# A minibinder against a JAB domain protein: the interface, residue by residue

## The site and the starting binder

The target was a JAB domain-containing protein from Arenimonas malthae, possibly one domain of a longer chain. Structures and outcomes alike are computed, not measured: the effects described here are computational predictions from a structural model, likely to hold but not verified by any experiment.

Target sequence: MPGVRALIGHLPRSLGRVLFEPRITAVVDTHRQVTATAPEAGGILLGFRRPPHLHVADLTEPLPTDERTRMWFHRNQNGHAQAALRHWERTNRTGDYLGEWHTHPEDWPNPSGKDLREWRMLLLEQRRPLVFLIVGIKGRWVGVGSGSAIAPIECVEVD

Starting binder, 63 residues: MIKIEDLSEDSLEDIVDLLQENPNMKKAIAAYFGISPEDVKKIFRLYEDSGGDFKNLYIKVKK

The predicted pose of the binder on its target:
Amino acid sequence: MPGVRALIGHLPRSLGRVLFEPRITAVVDTHRQVTATAPEAGGILLGFRRPPHLHVADLTEPLPTDERTRMWFHRNQNGHAQAALRHWERTNRTGDYLGEWHTHPEDWPNPSGKDLREWRMLLLEQRRPLVFLIVGIKGRWVGVGSGSAIAPIECVEVD
Amino acid sequence: MIKIEDLSEDSLEDIVDLLQENPNMKKAIAAYFGISPEDVKKIFRLYEDSGGDFKNLYIKVKK
């Protein structure tokens, strides 16, 4: 598919990599806040843990029950949790929750202090590495969290 | 670049499965596992030559 590329990043202090399938980037990019009133979008990232690698194969998108403003996205747990359960069932109980994504209204996003605090809480609850994706108007920010540490990772697009 | 004989059995199976599910992702699969696209093709050919049997694939990869 022309213009649809996978995204691959290197996990810090590891031989592992993260793969985002082309569908993931294609979908999240449609949510870029390109108009003055576009609300923040977000969802969860789903896929597989293939040690030492992570593989993002699916995602959720905003649901009607989610709370959204131009500057804020709050995910309703029920709908997204049911989507995670369906993914797990569909993948013969091998799929997993891998993290979350959301949009920022600026061109070249970086996580806010609020983002980092919320992600640290997720890492404490999940006790496993998580991947975080922020989609701006022009660029994306990708990071990985493990334990109490969250670090950006450089990603490349691959055909 | 990792040599295919150094890939774990799990990685070999994952490569085969990912390529079957995503035939157009050979380059991405190669980059993800740290091998060449030619090696992805070679692994898949060996899998087919093995009759779709991962045990035989492992043997053929080791030569």

The site poses a mixed chemical problem. Its strands offer greasy side chains (target Ile8, Val18, Leu19, Leu54 and Val158) beside the positive charges of target Arg17 and Arg50 and the rings of target His53 and His55. Pro22 adds another nonpolar surface, while Glu21 and Asp159 put negative charge at the loops. A binder has to cover the greasy parts without leaving the charged ones unanswered.

The starting binder met this with two helices and the loop between them. On helix 1, Asp14 formed a salt bridge with target Arg50. In the loop, Met25 covered target Leu19 and Pro22. On helix 2, Ala28 lay against target Val158, the backbone of Ala31 hydrogen-bonded to target Arg17, and Phe33 rested on target His53. Tyr32 was the centerpiece, touching Arg17, Val18, Leu19, His53, Leu54 and His55 of the target, with a side-chain hydrogen bond to the backbone of Leu54.

Below, "the template" means the best design so far, the one each variant was built on and compared with.

## Helix 2 over the target's strands

The first variant carried two replacements on helix 2, A28S and Y32L, and is thought to leave this binder less able to bind the target. The template was kept. Ala28 had sat against target Val158, and Tyr32 had spanned the strands from Arg17 to His55. The model gave no dependable placement for the new side chains. Leucine lacks both the ring and the hydroxyl of tyrosine, which may explain part of the loss, but the share due to Ser28 is unknown.

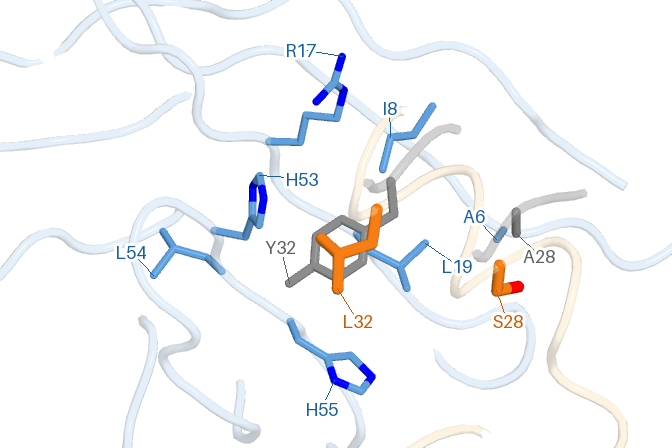
Close-up of A28S and Y32L, with the old side chains in gray, the new ones in orange and target residues including Arg17, Leu19, His53 and Leu54 in blue. The close-ups each come from a single predicted structure, whose polar contacts are dashed; a bond that most other predictions lack is treated as absent in the text.

## Helix 1 and the loop that follows it

Binding to the target was examined next for the L18H, N22F variant, and the predicted result was a large loss relative to the template, which stayed in place. In the template, Leu18 on helix 1 lightly touched target Arg50 and His55, and Asn22 in the loop just reached target Glu21. Neither new contact could be read with confidence. One possible reason is that histidine, more polar than leucine, suited position 18 poorly; the effect of Phe22 cannot be separated.

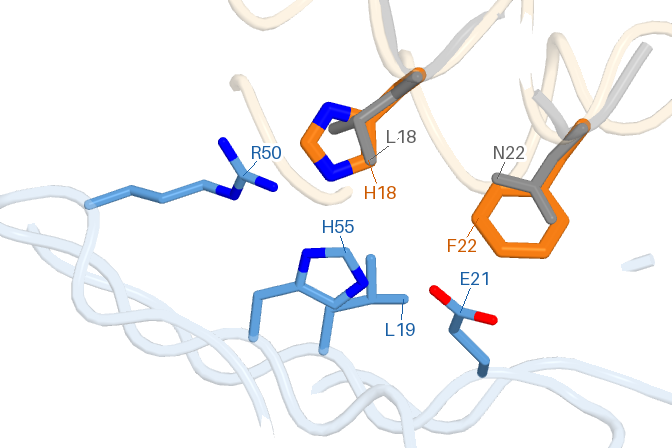
Close-up of L18H and N22F, laid onto the earlier design's pose, near target Leu19, Glu21, Arg50 and His55.

L18A and A28M, when placed together in the template, were predicted to shift binding to the target strongly and unfavorably. The template again went forward unchanged. Leu18 had made its light contact with target Arg50 and His55, and Ala28 had rested on target Val158. The variant's own contacts were not resolved. Alanine is much smaller than leucine and methionine much larger than alanine, so a gap at one position, crowding at the other, or both could be to blame.

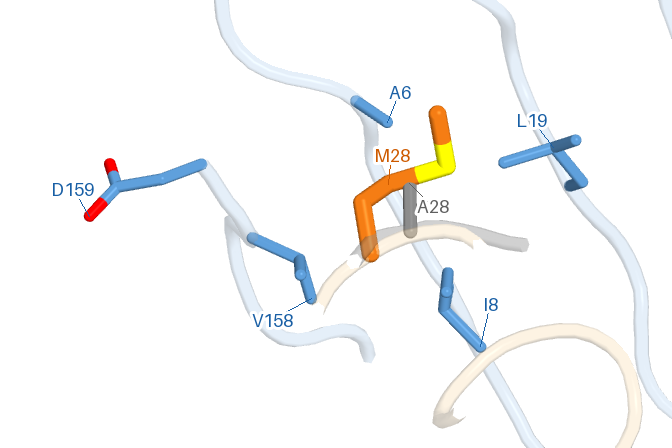
Close-up of A28M, with target Ala6, Ile8, Leu19, Val158 and Asp159.

With L18N, a single replacement, the binder held the target much less firmly in the model, and the template did not change. Here the effect belonged to position 18 alone. Leu18 had only skimmed target Arg50 and His55, and no trustworthy contact replaced it. Asparagine is polar where leucine is greasy, and the likeliest reading is that this spot needs nonpolar bulk more than its modest contacts suggested.

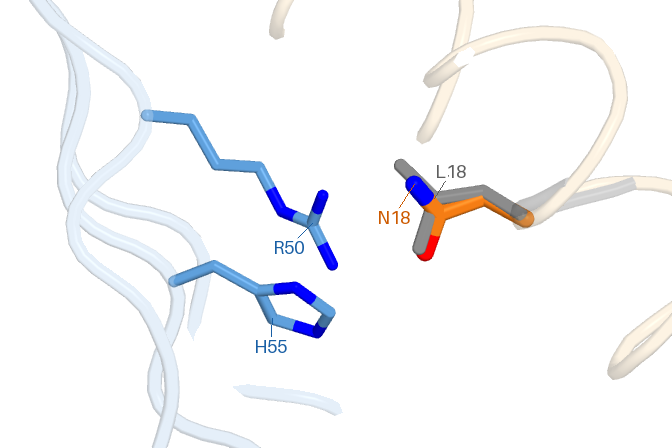
Close-up of L18N, laid onto the earlier design's pose, beside target Arg50 and His55.

## Helix 2 beside Arg17 and His53

When A31N and F33R were modeled together, the complex with the target was destabilized, and the template was retained. Ala31 had offered a backbone hydrogen bond to target Arg17, and Phe33 had lain against target His53. Neither contact could be confirmed in the variant. Arg33 gave up an aromatic ring and brought a positive charge to a region that already holds target Arg17, a plausible source of trouble, though Asn31 may have contributed.

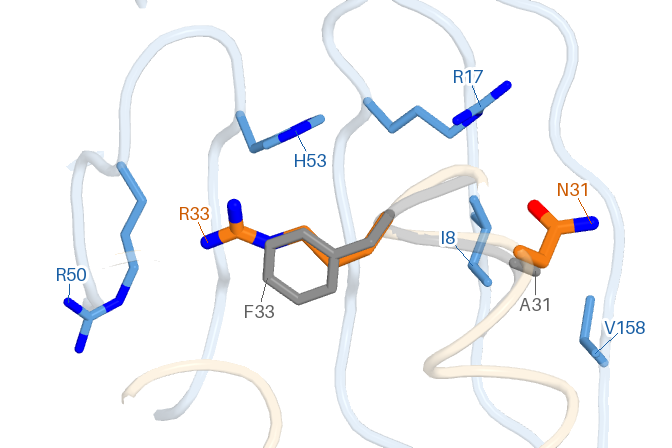
Close-up of A31N and F33R, with target Ile8, Arg17, Arg50, His53 and Val158.

Once L18E and F33S were made, the interaction with the target was, by prediction, severely undermined. The template carried on as before. Leu18 had brushed target Arg50 and His55, and Phe33 had covered target His53; the model settled on no clear contacts for their successors. Glu18 could in principle have attracted target Arg50, but any such benefit did not rescue the pair. Serine is small and polar, so the loss of the Phe33 ring probably mattered too.

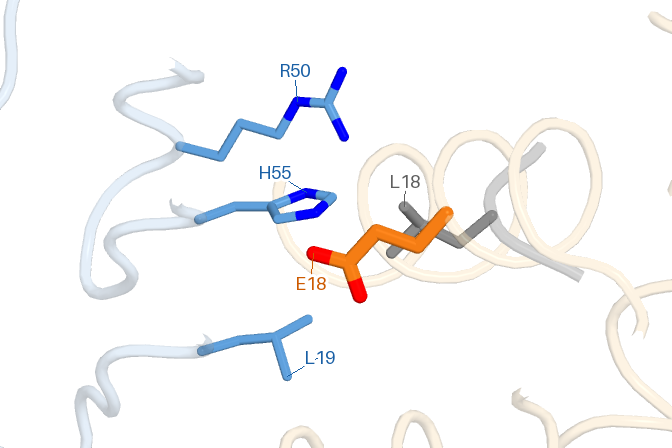
Close-up of L18E, with target Leu19, Arg50 and His55.

## Position 32, the center of helix 2

The N24K, Y32F variant is thought to leave this binder far better able to bind the target. Both replacements were carried forward into a new template. In the loop, Lys24 touched target Asp159 as lightly as Asn24 had, now with a charge opposite to that of the aspartate. On helix 2, Phe32 kept all of the tyrosine's contacts, from Arg17 to His55, but lost the hydrogen bond to the backbone of target Leu54. A greasier ring may suit these strands better than a hydroxyl does, but the gain belongs to the pair.

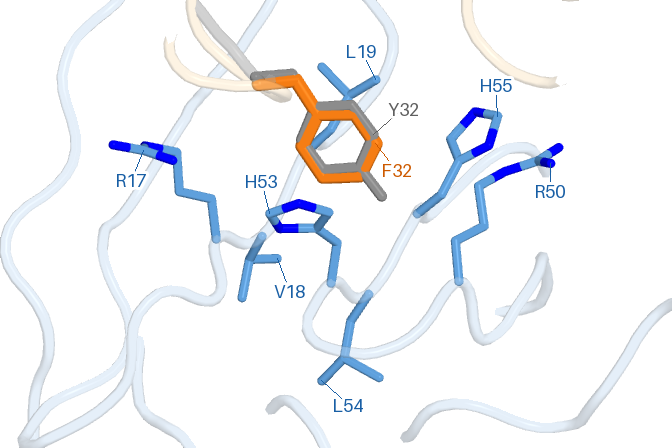
Close-up of Y32F, with target Arg17, Val18, Leu19, His53, Leu54 and His55.

Binding to the target was examined for the K24D, F32D variant, and the predicted result was a large loss relative to the new template, which was kept. Lys24 had lightly met target Asp159, and Phe32 had covered the strands. No reliable pose showed where the two aspartates went. Asp24 would place like charges near each other, and Asp32 would put a small charged group among greasy residues, so either change could plausibly have hurt.

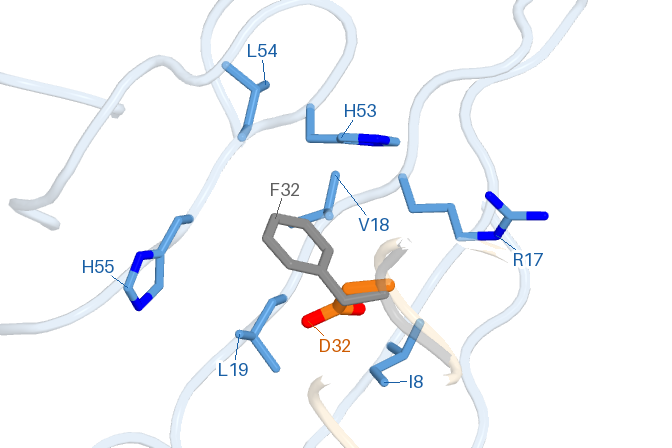
Close-up of F32D, laid onto the earlier design's pose, among target Ile8, Arg17, Val18, Leu19, His53, Leu54 and His55.

N22T and F32W, when placed in the template, shifted binding to the target sharply and unfavorably in the prediction. Nothing was carried forward. Asn22 had only grazed target Glu21, while Phe32 had been the main contact with the strands. The variant's contacts were not clear enough to describe. Tryptophan is aromatic and greasy but larger than phenylalanine, so its size may have been the difficulty, with Thr22 an unresolved partner.

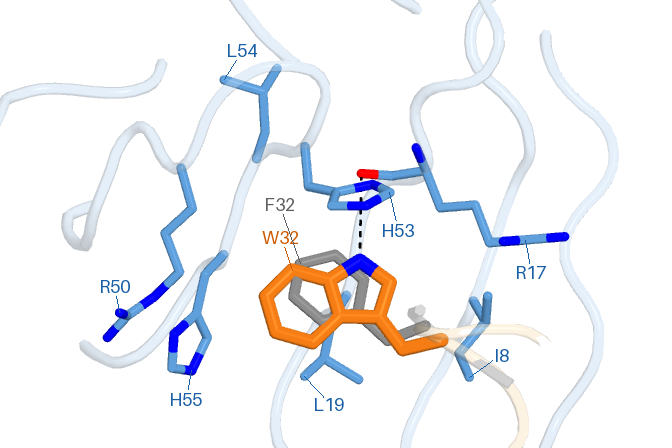
Close-up of F32W, with target Ile8, Arg17, Leu19, Arg50, His53, Leu54 and His55.

With F32L and G34W, the binder was predicted to hold the target far less firmly, and the template stood. This time the contacts could be read. Leu32 still met target Arg17, Leu19, His53 and His55 but gave up Val18 and Leu54. Trp34, in the loop after helix 2, lay against target His10 and Arg17, where Gly34 had made only slight contact with Arg17. Elsewhere, Leu18 moved onto target Arg50 and Ala31 onto target Ile8, while Met25 lost target Leu19. The new contacts evidently did not compensate, perhaps because leucine is smaller than phenylalanine and has no ring.

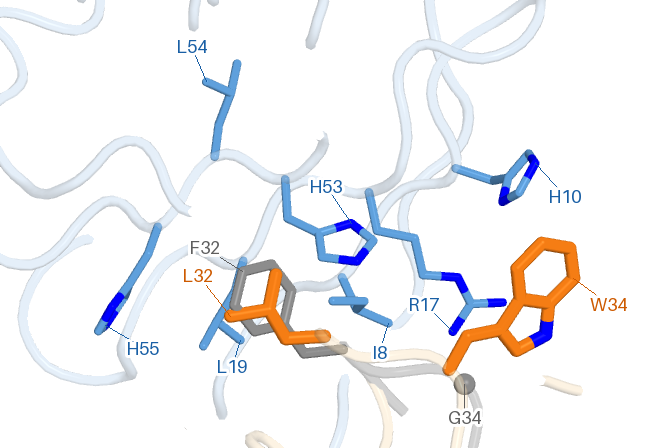
Close-up of F32L and G34W, with target Ile8, His10, Arg17, Leu19, His53, Leu54 and His55.

When D14Y and F32I were modeled, the complex with the target was strongly destabilized, and the template remained. Asp14 on helix 1 had held target Arg50 through a salt bridge, and Phe32 had covered the strands. The variant's contacts stayed uncertain. Tyrosine has no negative charge to offer Arg50, and isoleucine has no ring, so each replacement removed something the template had used.

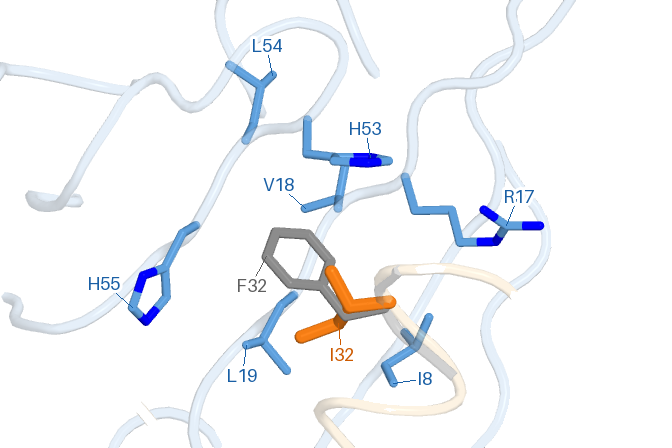
Close-up of F32I, laid onto the earlier design's pose, with target Ile8, Arg17, Val18, Leu19, His53, Leu54 and His55.

## The loop, Arg50 and the greasy edge

Once M25Y and F33Y were made, the interaction with the target was, by prediction, badly undermined, and neither was kept. Tyr25 stayed on target Pro22 but exchanged Leu19 for Glu21. Tyr33 remained against target His53, as Phe33 had been. The visible change was therefore the lost contact with Leu19, which may matter because the flexible, greasy methionine had covered it. That seems a small change for so large a drop, and the contacts do not fully explain it.

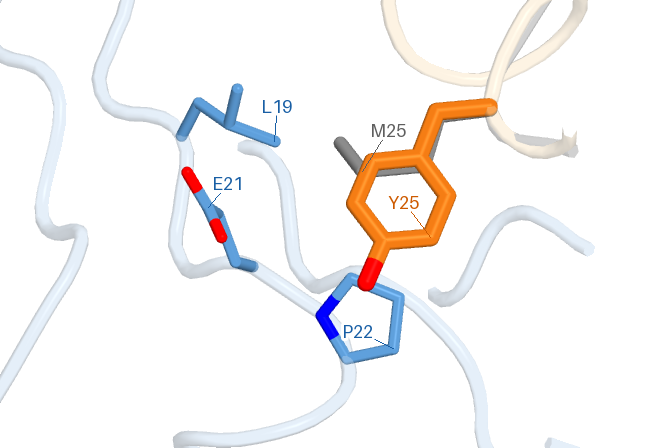
Close-up of M25Y, with target Leu19, Glu21 and Pro22.

The D14L, A31I variant is thought to leave this binder far less able to bind the target, so the template did not move. Asp14 had paired with target Arg50, and the backbone of Ala31 had hydrogen-bonded to target Arg17. Neither interaction could be confirmed afterwards. Leucine cannot form a salt bridge, which is the simplest explanation for at least part of the loss. Whether Ile31 helped or harmed cannot be told from this pair.

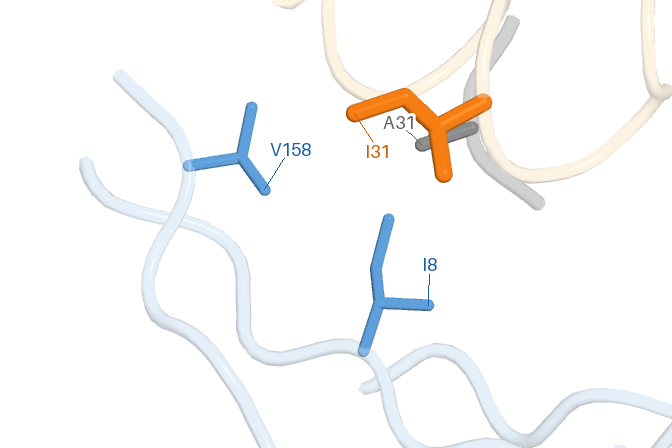
Close-up of A31I, with target Ile8 and Val158.

## Position 18 against Arg50 and His55

Binding to the target was examined for the L18I variant, and the predicted result was a gain over the template. This single replacement was carried forward. Where Leu18 had only skimmed target Arg50 and His55, Ile18 made firm contact with both. The backbone of Phe32 also gained a hydrogen bond to target Arg17. Isoleucine is as greasy as leucine but branches closer to the backbone, and that shape probably suited the spot better.

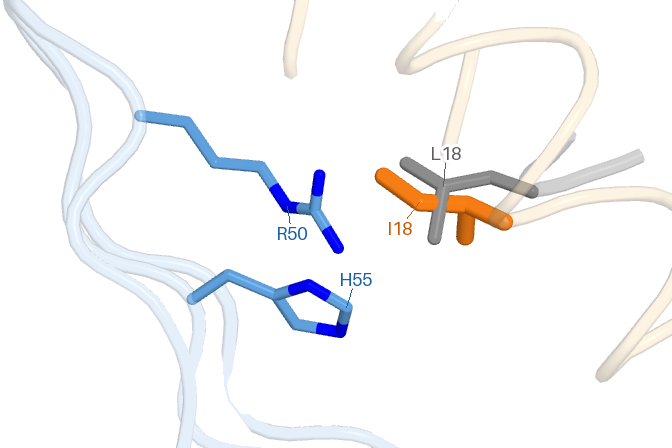
Close-up of L18I, beside target Arg50 and His55.

## Position 31 and its neighbors

A31W and F32L, when placed in the updated template, shifted binding to the target strongly and unfavorably in the prediction. The template was unchanged. Ala31 had contributed its backbone hydrogen bond to target Arg17, and Phe32 had combined a similar bond with broad contact across the strands. No dependable arrangement emerged for the new pair. Tryptophan is far bulkier than alanine and may have been too large here, while Leu32 again lacked the ring.

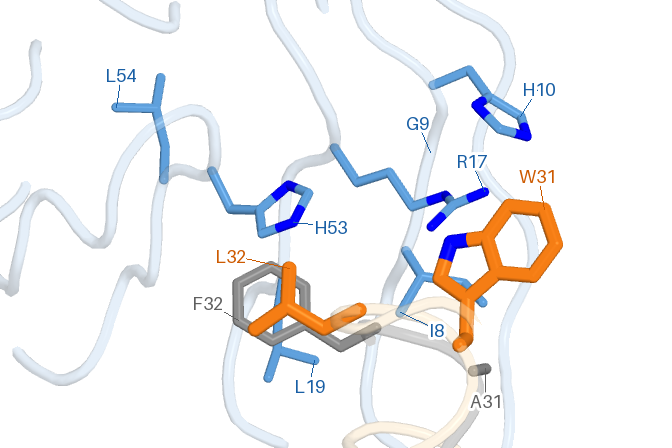
Close-up of A31W and F32L, with target Ile8, Gly9, His10, Arg17, Leu19, His53 and Leu54.

With A31W and F32D, the binder held the target much less firmly in the model, and the template stayed. The contacts at stake were the same: the backbone bonds from positions 31 and 32 to target Arg17, and Phe32's cover of the strands. The variant's pose was again too uncertain to read. Asp32 would replace a greasy ring with a small charged group, a likely handicap, but Trp31 shares the responsibility.

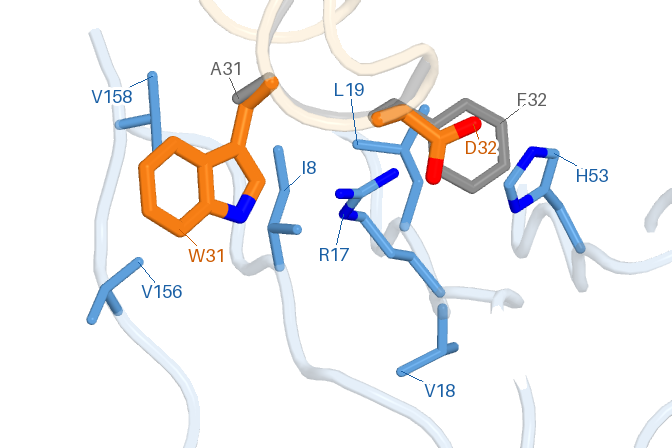
Close-up of A31W and F32D, laid onto the earlier design's pose, with target Ile8, Arg17, Val18, Leu19, His53, Val156 and Val158.

When K24V and F33L were modeled, the complex with the target was strongly destabilized, and both were set aside. Val24 no longer held any steady contact with the target, where Lys24 had lightly touched Asp159. Leu33 still covered target His53, and the binder's Asp17 even gained a salt bridge with target Arg50. Valine cannot offer a positive charge to Asp159, and leucine cannot offer a ring to His53; which loss weighed more is not known.

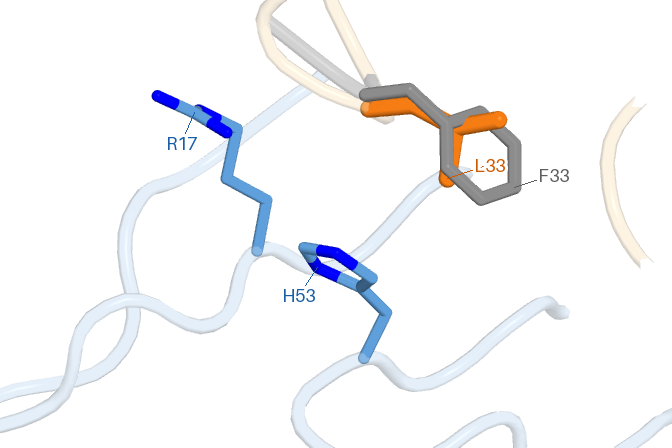
Close-up of F33L, with target Arg17 and His53.

Once A31V and G34D were made, the interaction with the target was, by prediction, strengthened, and both were carried forward. Val31 rested on target Ile8 and Val158 in place of Ala31's backbone bond to Arg17. Asp34 touched target Arg17 only slightly, as Gly34 had. Elsewhere, Asn22 gained a hydrogen bond to target Glu21 and Ala28 settled on target Val158, while Phe32 let go of Leu54. Valine's added greasy surface probably helped, though Asp34's part was not isolated.

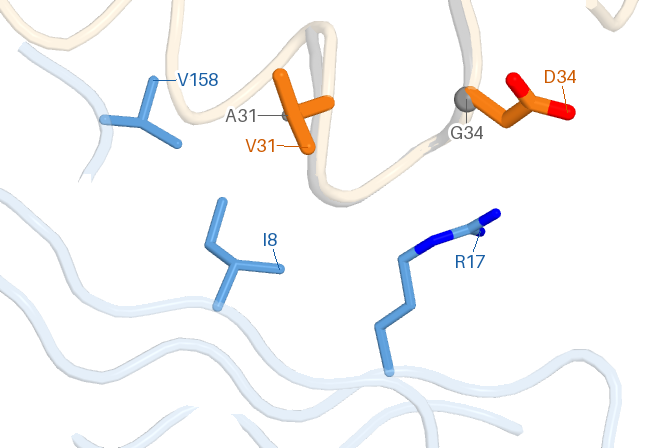
Close-up of A31V and G34D, with target Ile8, Arg17 and Val158.

A28H is thought to leave this binder less able to bind the target, and the template was kept. As a single replacement, it showed the effect of position 28 directly. Ala28 had rested on target Val158. His28 reached Ala6, Val158 and Asp159, with side-chain hydrogen bonds to the backbones of the last two, and Asp34 gained a salt bridge with target Arg17. The hydrogen bond from Asn22 to target Glu21 disappeared. The added contacts do not explain the loss; a larger, more polar side chain may carry costs that a contact list does not show.

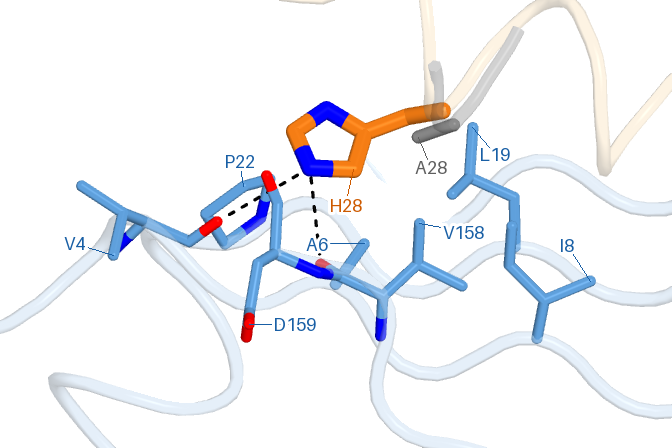
Close-up of A28H, with target Val4, Ala6, Ile8, Leu19, Pro22, Val158 and Asp159.

## The design that came out ahead

The best design overall was the template that entered the A28H comparison. It differed from the starting binder by L18I, N24K, A31V, Y32F and G34D, and was predicted to bind far better than the start.

Final binder: MIKIEDLSEDSLEDIVDILQENPKMKKAIAVFFDISPEDVKKIFRLYEDSGGDFKNLYIKVKK

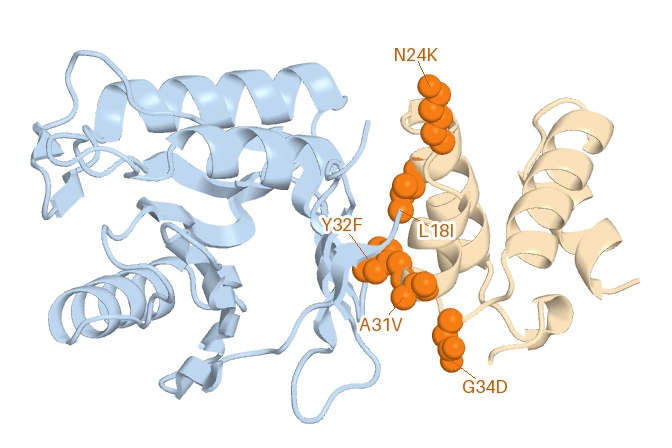
The whole final complex, with the target in pale blue, the binder in pale orange and the side chains that differ from the start as orange spheres.

## What this target wants from a binder

The predictions favor a greasy center on helix 2. Position 32 carried the broadest contact, and phenylalanine was the only replacement there to appear in an improved design. Leucine, isoleucine, tryptophan and aspartate all appeared in losing variants, though always with a partner. Position 33 is best left as phenylalanine against target His53: arginine, serine, tyrosine and leucine all came with losses, again never alone.

Position 18 gave the clearest lesson, because two replacements there were tested singly. Isoleucine helped and asparagine hurt badly. Histidine, alanine and glutamate also fell in losing pairs, so the predictions favor a branched, greasy side chain facing target Arg50 and His55.

Position 14 should keep its negative charge for target Arg50, since both variants that removed it lost heavily, albeit with partners. At position 24, lysine near target Asp159 belonged to a winning pair, while aspartate and valine belonged to losing ones. Methionine at position 25 is worth keeping for target Leu19 and Pro22, on the evidence of one paired variant.

Along the greasy edge, the predictions favor modest size. Valine at position 31 was part of a gain, whereas tryptophan, asparagine and isoleucine there came with losses that cannot be assigned to them alone. Position 28 favors alanine: histidine lost on its own, and serine and methionine lost in pairs. At position 34, aspartate accompanied a gain and tryptophan a loss, but neither was isolated.

The things to avoid are polar or charged side chains in the greasy center, bulk where helix 2 lies close to the strands, and trust in added contacts for their own sake. Both G34W, paired with F32L, and A28H, alone, brought new contacts to the target and were still predicted to bind less well.